# A minibinder against bacterial 8-oxo-dGTP diphosphatase

The starting design was a 70-residue minibinder that sat against a bacterial 8-oxo-dGTP diphosphatase with its first helix, third helix and C-terminal loop.

Target sequence: MAELWDLYNRERKKIGRLHERGTPIPQGLYHLVVSIWIVNSQGQYLMSQRHPSKPYPEYWECTGGSVVAGESSLQGAVREVKEELNLSLDTRTSQLIYQTRRDDSQDFYDIWRFKSDAPVTSLKLQSSEVIAAKWMDQAMIYELQRKEKLHLLIDYLDVVFD

Starting binder sequence: STESVPDRITRQRSIKFGVIRDGVAAGATDAEVLAELKRQAPDMTDLQLRRAVAQFRQVRKYKLKPGEFA

Structure prediction before any mutation:
Amino acid sequence: MAELWDLYNRERKKIGRLHERGTPIPQGLYHLVVSIWIVNSQGQYLMSQRHPSKPYPEYWECTGGSVVAGESSLQGAVREVKEELNLSLDTRTSQLIYQTRRDDSQDFYDIWRFKSDAPVTSLKLQSSEVIAAKWMDQAMIYELQRKEKLHLLIDYLDVVFD
Amino acid sequence: STESVPDRITRQRSIKFGVIRDGVAAGATDAEVLAELKRQAPDMTDLQLRRAVAQFRQVRKYKLKPGEFA
Repeated sequence: MAELWDLYNRERKKIGRLHERGTPIPQGLYHLVVSIWIVNSQGQYLMSQRHPSKPYPEYWECTGGSVVAGESSLQGAVREVKEELNLSLDTRTSQLIYQTRRDDSQDFYDIWRFKSDAPVTSLKLQSSEVIAAKWMDQAMIYELQRKEKLHLLIDYLDVVFD
Repeated sequence: STESVPDRITRQRSIKFGVIRDGVAAGATDAEVLAELKRQAPDMTDLQLRRAVAQFRQVRKYKLKPGEFA
């Protein structure tokens, strides 16, 4: 099944045009991408480890993906977490912590934070994509960064932990 | 400095993506990419530079598209 995206102009207004994932986005237009950071009552963040067959193999990251046509950013964030981890997030805990436009990748990029105390044992990992999940505090995540085990696109920890 | 943390991140990311894109297209070496990053973003730390060169290697190895290395 082809995944469809809404397209946005530079001012983040939907232009009423569906775009098929995998085809070039026209110049001056953007799709929407989300990253989702989930924090528990102990101040730990839910991290997942990429399958060895993927680019950035075995790196640790948060959940993320493209917002599909007809979804809000929040709806896309909740869906991505459900798909990757089988974790149902409570939208009342949601916080949009960072928004930007990325011209080189032609996307608007939203970073969400949610609260959840779900234990790792309650998750169902999408095994072709994710090989492990773990609650990690800030110091552990900075250590992943130092040891080159944190996904290389995560270059914004100061914003997440601020 | 008057540049906010989010603005610095956005600027540095834009430079990094452009240097990596151009480096892959030109068949640049790791050292050439590193030198260009230092030239365009002299405020990048050694850790940031090492991670950017590591990203260049991933983009080159897996032939990643702009959306995939962004």

On helix 1, binder Arg8, Lys16 and Arg21 formed salt bridges with target Asp158, Asp155 and Asp104, respectively, and binder Arg13 also paired with Asp155. Among these charges, binder Ile9 rested on target Tyr156, and binder Phe17 on target Asp104 and Leu153. Helix 3 ran from target Gln145 across Leu152 to the target loop containing Pro55 and Tyr56.

All structures here are computed, and the outcomes reflect predicted interface scores, not measured affinities. Each candidate was made from the best design so far and compared with it. Replaced residues always belong to the binder.

## Candidate 1: Arg8 to Glu and Phe17 to Arg

In helix 1, Arg8 paired with target Asp158, while Phe17 lay against target Asp104 and Leu153. The candidate ranked worse. Glu8 had no steady partner, and Arg17 bridged to Asp104 but left Leu153 and sat near the positive target Arg102. Charge repulsion at either position may have contributed.

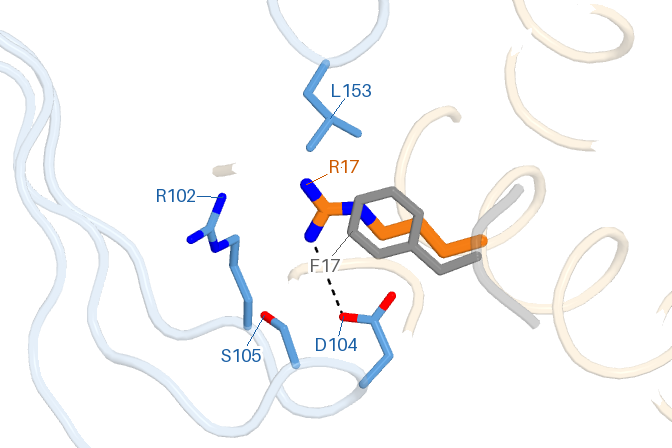
Phe17 to Arg (old side chain gray, new orange), with target Arg102, Asp104, Ser105 and Leu153 in blue. Each close-up shows one of several predicted models, with close polar atoms joined by dashes; a bond that most other predictions lack is treated as absent in the text.

## Candidate 2: Ile9 to Gly and Tyr62 to Ile

Ile9 in helix 1 touched target Tyr156, and Tyr62 in helix 3 covered target Pro55 and Pro57. These replacements were predicted to impair binding severely. The binder could not be placed reliably, so its new contacts are unknown. Glycine removes side-chain packing and tends to destabilize helices, which is one possible cause.

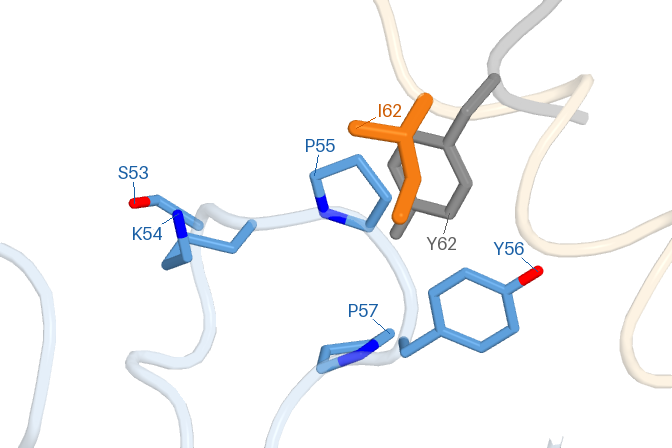
Tyr62 to Ile, laid onto the earlier design's pose, near target Pro55, Tyr56 and Pro57.

## Candidate 3: Ala54 to Arg and Gln58 to Val

On helix 3, Ala54 touched target Leu152, while Gln58 leaned on target Tyr56 and hydrogen-bonded to its backbone. The pair was predicted to improve binding, making this the best design so far. Arg54 kept the Leu152 contact and added a salt bridge to target Glu148. Val58 stayed on Tyr56 without the hydrogen bond. The new charge pair may have helped, though neither replacement was tested alone.

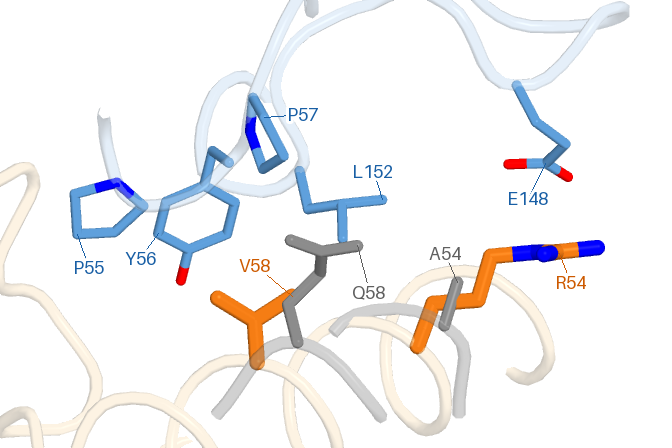
Gln58 to Val and Ala54 to Arg, with target Tyr56, Glu148 and Leu152.

## Candidate 4: Gln55 to Leu

Gln55, in helix 3, rested on target Leu152. With leucine there, the design was inferior by the score. Leu55 reached target Tyr56 and Leu153 as well, but binder Lys65 lost its hold on target Ser105 and Gln106. Changes in the binder's loop may have outweighed the wider hydrophobic contact.

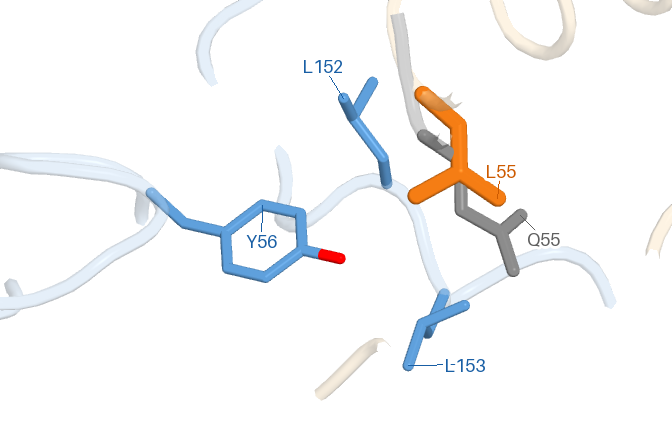
Gln55 to Leu beside target Tyr56, Leu152 and Leu153.

## Candidate 5: Gly18 to Ala and Gln55 to Leu

Gly18 in helix 1 only grazed target Asp104, and Gln55 lay on target Leu152. This combination was expected to hurt. Ala18 remained marginal to the interface, while Leu55 again spread over target Tyr56, Leu152 and Leu153. The outcome resembled that of Leu55 alone, suggesting that the added methyl group offered little.

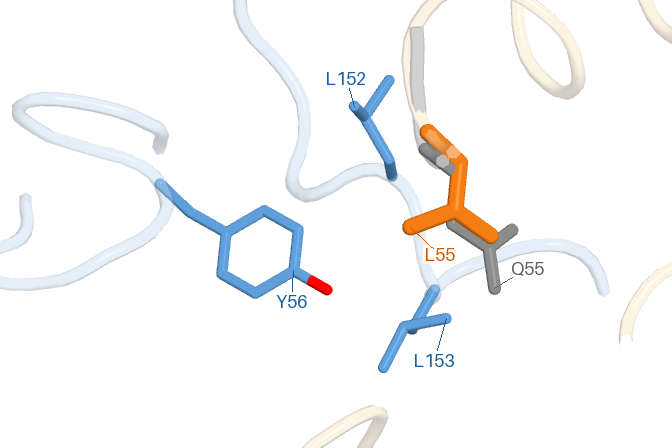
Gln55 to Leu among target Tyr56, Leu152 and Leu153.

## Candidate 6: Arg51 to Asn and Lys65 to Glu

Arg51 in helix 3 lay against target Gln145 and Leu152 and hydrogen-bonded to the target backbone at Leu150, His151 and Ile154. Lys65, in the loop, contacted target Ser105 and Gln106. The candidate ranked worse. The binder shifted, Asn51 retained only Gln145, and Glu65 sat near the similarly charged target Asp104. Lost hydrogen bonds and repulsion were both plausible costs.

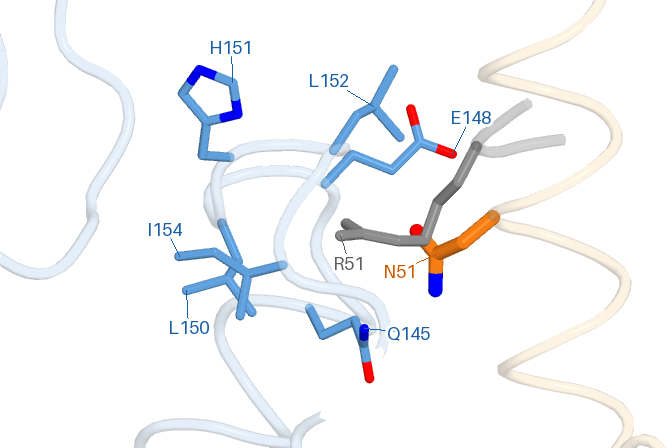
Arg51 to Asn, with target Gln145, Leu150, His151, Leu152 and Ile154.

## Candidate 7: Leu47 to Asn and Gly67 to Tyr

Leu47 in helix 3 touched target Gln145, and the loop backbone at Gly67 hydrogen-bonded to target Arg102 and Ser105. By the score, the result was far inferior. Asn47 still met Gln145, whereas Tyr67 lay on target Asp104 and Ser105 without those bonds. The loop may have fitted less well around a bulky ring.

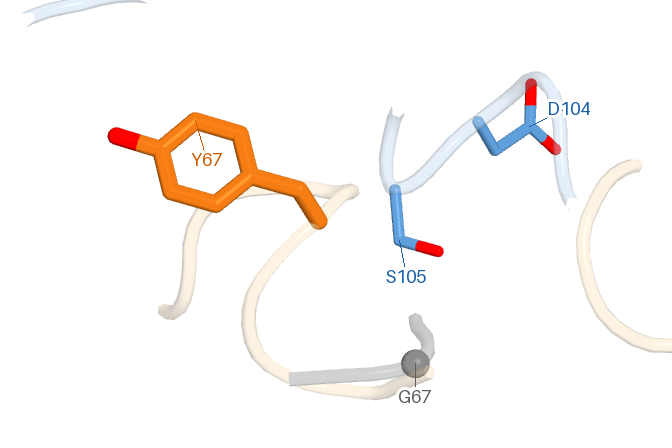
Gly67 to Tyr near target Asp104 and Ser105, with the old binder laid onto the new pose.

## Candidate 8: Phe17 to Arg and Glu68 to Asn

Phe17 sat against target Asp104 and Leu153, while Glu68 in the loop merely brushed target Tyr56, Ser105 and Leu153. Replacing both was predicted to impair binding greatly. Neither new residue held a steady contact, the binder moved, and its Arg8 parted from target Asp158. The aromatic ring may have helped seat helix 1.

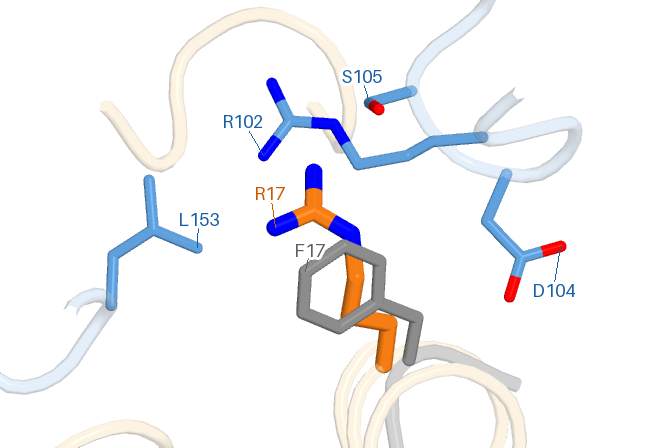
Phe17 to Arg beside target Arg102, Asp104 and Leu153.

## Candidate 9: Arg13 to Thr and Arg54 to Ala

Arg13 hydrogen-bonded to target Tyr98 and paired with target Asp155, while Arg54 engaged target Glu148 and Leu152. The ranking was essentially unchanged, and the pair was not carried forward. Thr13 had no steady contact, and Ala54 kept only Leu152. Contacts regained elsewhere, including binder Tyr62 on target Pro57, may have offset the lost salt bridges.

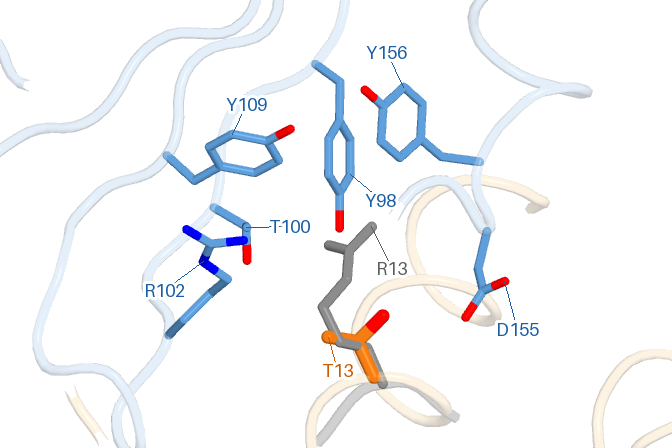
Arg13 to Thr, with target Tyr98, Arg102 and Asp155.

## Candidate 10: Arg21 to Lys and Lys65 to Leu

Arg21 formed a salt bridge with target Asp104, and Lys65 touched target Ser105 and hydrogen-bonded to target Gln106. This candidate ranked far worse. Lys21 scarcely reached Asp104, and Leu65 found no lasting partner. Lysine keeps arginine's charge but lacks its reach and broad hydrogen-bonding group, which may explain part of the loss.

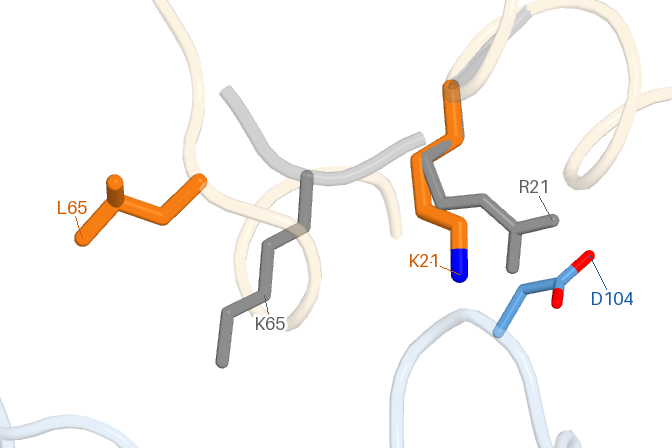
Lys65 to Leu and Arg21 to Lys near target Asp104, with the old binder laid onto the new pose.

## Candidate 11: Arg54 to Glu and Gly67 to Lys

Arg54 paired with target Glu148, and the Gly67 backbone bonded to target Arg102 and Ser105. The replacements were expected to make little difference and were not kept. In a shifted pose, Glu54 hydrogen-bonded to target Tyr59 despite the nearby charge of Glu148, and Lys67 had no steady contact. New bonds from helix 1, including binder Thr10 to target Thr100, may have compensated.

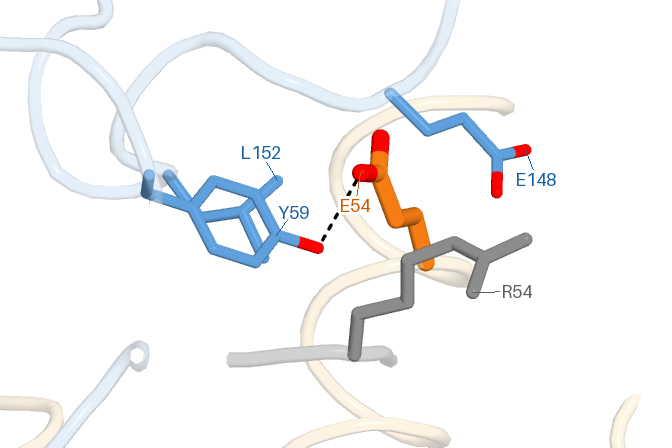
Arg54 to Glu beside target Tyr59, Glu148 and Leu152.

## Candidate 12: Arg51 to Asn

Here Arg51, which bonded to the target backbone at Leu150, His151 and Ile154, was replaced alone. The change was predicted to impair binding. Asn51 touched only target Gln145, and binder Phe17 and Arg21 no longer packed against target Asp104. Asparagine can donate hydrogen bonds, but was probably too short to reach that backbone.

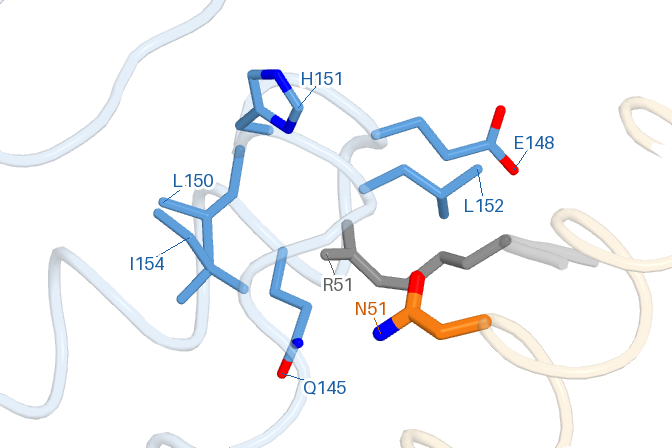
Arg51 to Asn near target Gln145, Leu150, His151 and Ile154.

## Candidate 13: Arg54 to Tyr and Pro66 to Asn

Arg54 contacted target Glu148 and Leu152, and Pro66 in the loop rested on target Asp104. The candidate was far inferior by the score. Tyr54 kept only Leu152. Asn66 still touched Asp104, but neighboring binder Gly67 lost its bond to target Ser105. Removing proline's rigidity may have loosened the loop, compounding the loss of the salt bridge.

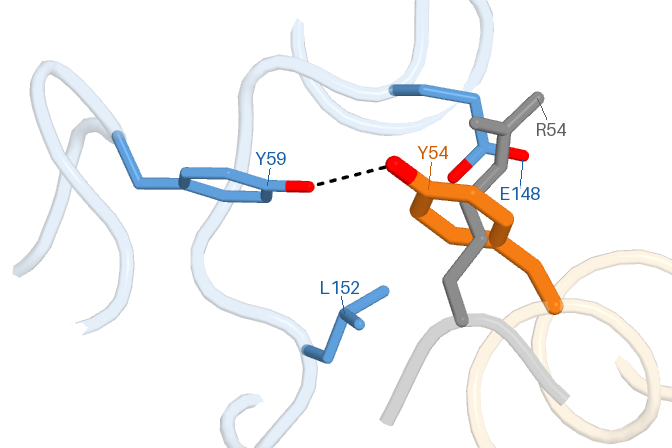
Arg54 to Tyr, with target Tyr59, Glu148 and Leu152.

## Candidate 14: Lys16 to Ile and Arg51 to Ile

Lys16 paired with target Asp155, and Arg51 bonded to the backbone around target Leu152. The two isoleucines were expected to hurt substantially. Ile16 made no steady contact, and Ile51 touched only Leu152. Nonpolar side chains can supply neither salt bridges nor hydrogen bonds, the likely reason for the decline.

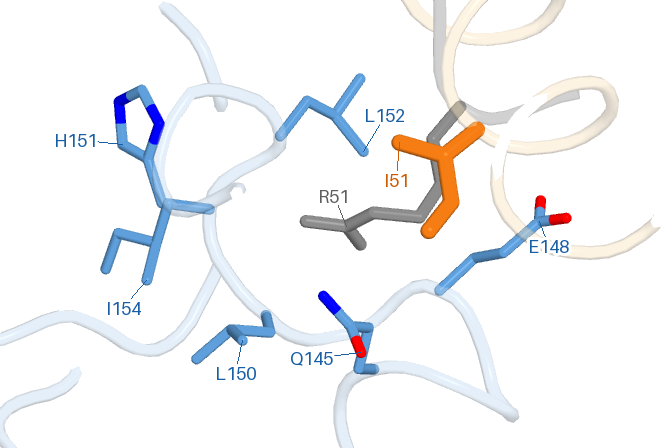
Arg51 to Ile beside target Leu150, His151, Leu152 and Ile154.

## Candidate 15: Leu47 to Phe and Arg54 to Lys

Leu47 touched target Gln145, while Arg54 met target Glu148 and Leu152. Together the replacements ranked far worse. Phe47 additionally reached target Arg146, and Lys54 kept the salt bridge and bonded to target Tyr59. Binder Arg51 switched a backbone bond from target Leu150 to Leu152. These contacts do not readily explain so large a drop.

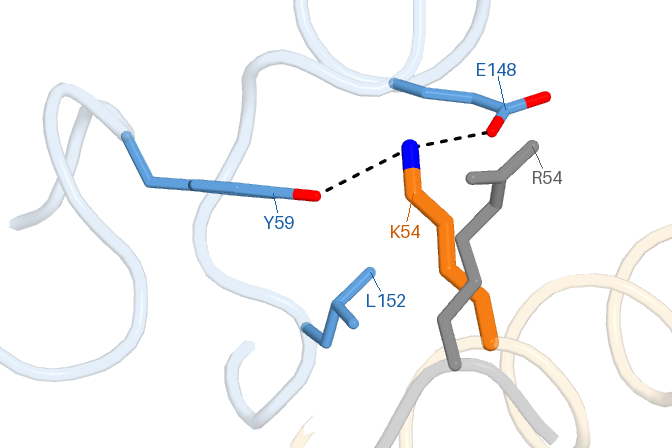
Arg54 to Lys near target Tyr59, Glu148 and Leu152.

## Candidate 16: Gln55 to Leu and Tyr62 to Leu

Along helix 3, Gln55 touched target Leu152 and Tyr62 touched target Pro55. The candidate scored about level with the best design so far, which stayed in place. Leu55 added target Tyr56 and Leu153, while Leu62 had no steady partner. The contacts leave unclear why this pair avoided the penalty of Leu55 alone.

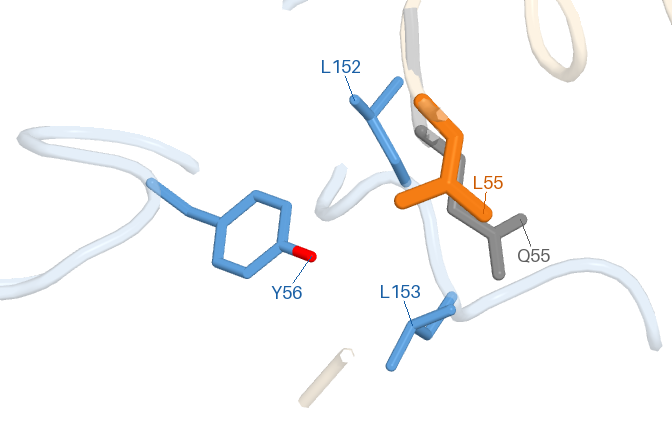
Gln55 to Leu, with target Tyr56, Leu152 and Leu153.

## Candidate 17: Arg13 to Thr

Arg13 in helix 1 bonded to target Tyr98 and formed a salt bridge with target Asp155. Replacing it alone was predicted to improve binding, and this became the best design so far. Thr13 hydrogen-bonded to Asp155. A small, neutral residue may better suit a position near the positive target Arg102. Candidate 9 differed only in having Ala54 and showed no gain, which suggests that Arg54 contributed in this setting.

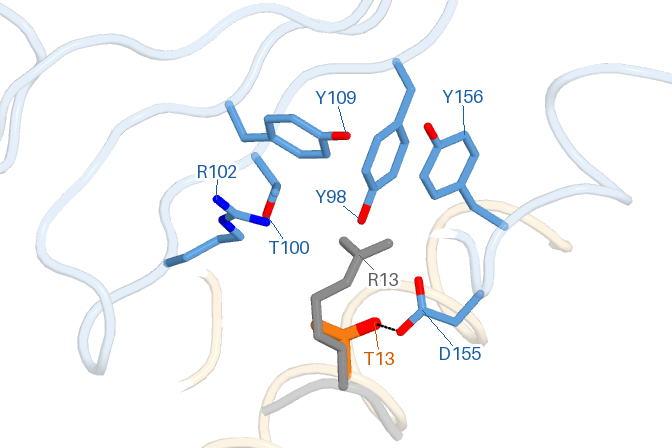
Arg13 to Thr beside target Tyr98, Arg102 and Asp155.

## Candidate 18: Gln55 to Leu and Phe69 to Arg

Gln55 touched target Leu152. Phe69, in the loop, lay against target Val33, Tyr109 and Leu153, with its backbone bonded to target Arg50. The candidate was superior by the score, and both replacements were kept.

Arg69 preserved the backbone bond, formed a salt bridge with target Glu61, hydrogen-bonded to target Ser35 and the backbone of target Cys62, and rested on target Gly64. Leu55 covered target Tyr56, Leu152 and Leu153. Arginine may have satisfied this polar site while leucine took over the Leu153 contact, but Arg69 was never tested alone.

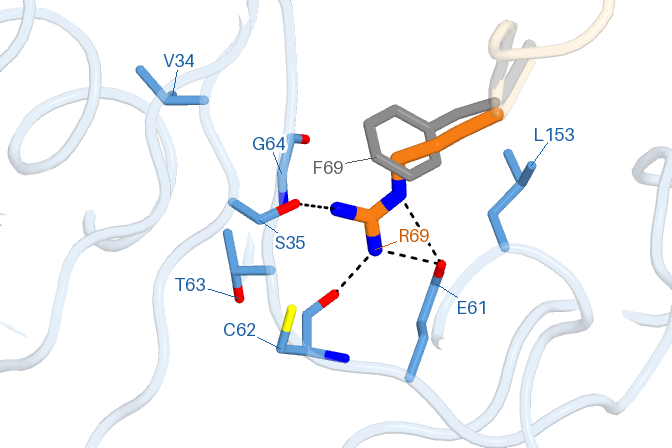
Phe69 to Arg, with target Ser35, Glu61, Cys62 and Gly64.

## The final design

Candidate 18 was the best overall. It carried Arg13 to Thr, Ala54 to Arg, Gln55 to Leu, Gln58 to Val and Phe69 to Arg, and ranked far better than the start, with a confidently predicted interface.

Final binder sequence: STESVPDRITRQTSIKFGVIRDGVAAGATDAEVLAELKRQAPDMTDLQLRRAVRLFRVVRKYKLKPGERA

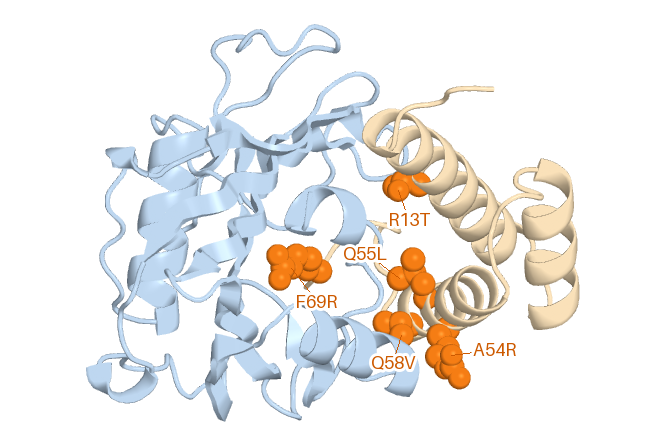
The final complex, with the target pale blue, the binder pale orange and side chains that differ from the start as orange spheres.

## What this target wants from a binder

On helix 1, the predictions favor positive Arg8, Lys16 and Arg21 opposite target Asp158, Asp155 and Asp104, with hydrophobic Ile9 and Phe17 on target Tyr156 and Leu153. That evidence comes from paired replacements. At binder position 13, a single replacement showed a preference for small, polar threonine over arginine.

On helix 3, they favor a long hydrogen-bond donor, Arg51, for the target backbone around Leu152, and Arg54 beside target Glu148, although position 54 tolerated alanine or glutamate in some combinations. Binder Leu55 and Val58 cover target Tyr56, but Leu55 was part of a gain only alongside Thr13 and Arg69. In the binder's loop, the favored arrangement keeps Lys65, Pro66 and Gly67 against target Arg102 through Gln106, with Arg69 reaching target Glu61.

The predictions argue against shortening binder Arg51 and, less directly, against glycine at position 9, arginine at 17, acids facing the target's aspartates, and nonpolar replacements for Lys16 or Lys65. They also discourage judging a replacement by its own contacts, since extra packing or a conserved charge repeatedly accompanied a worse ranking.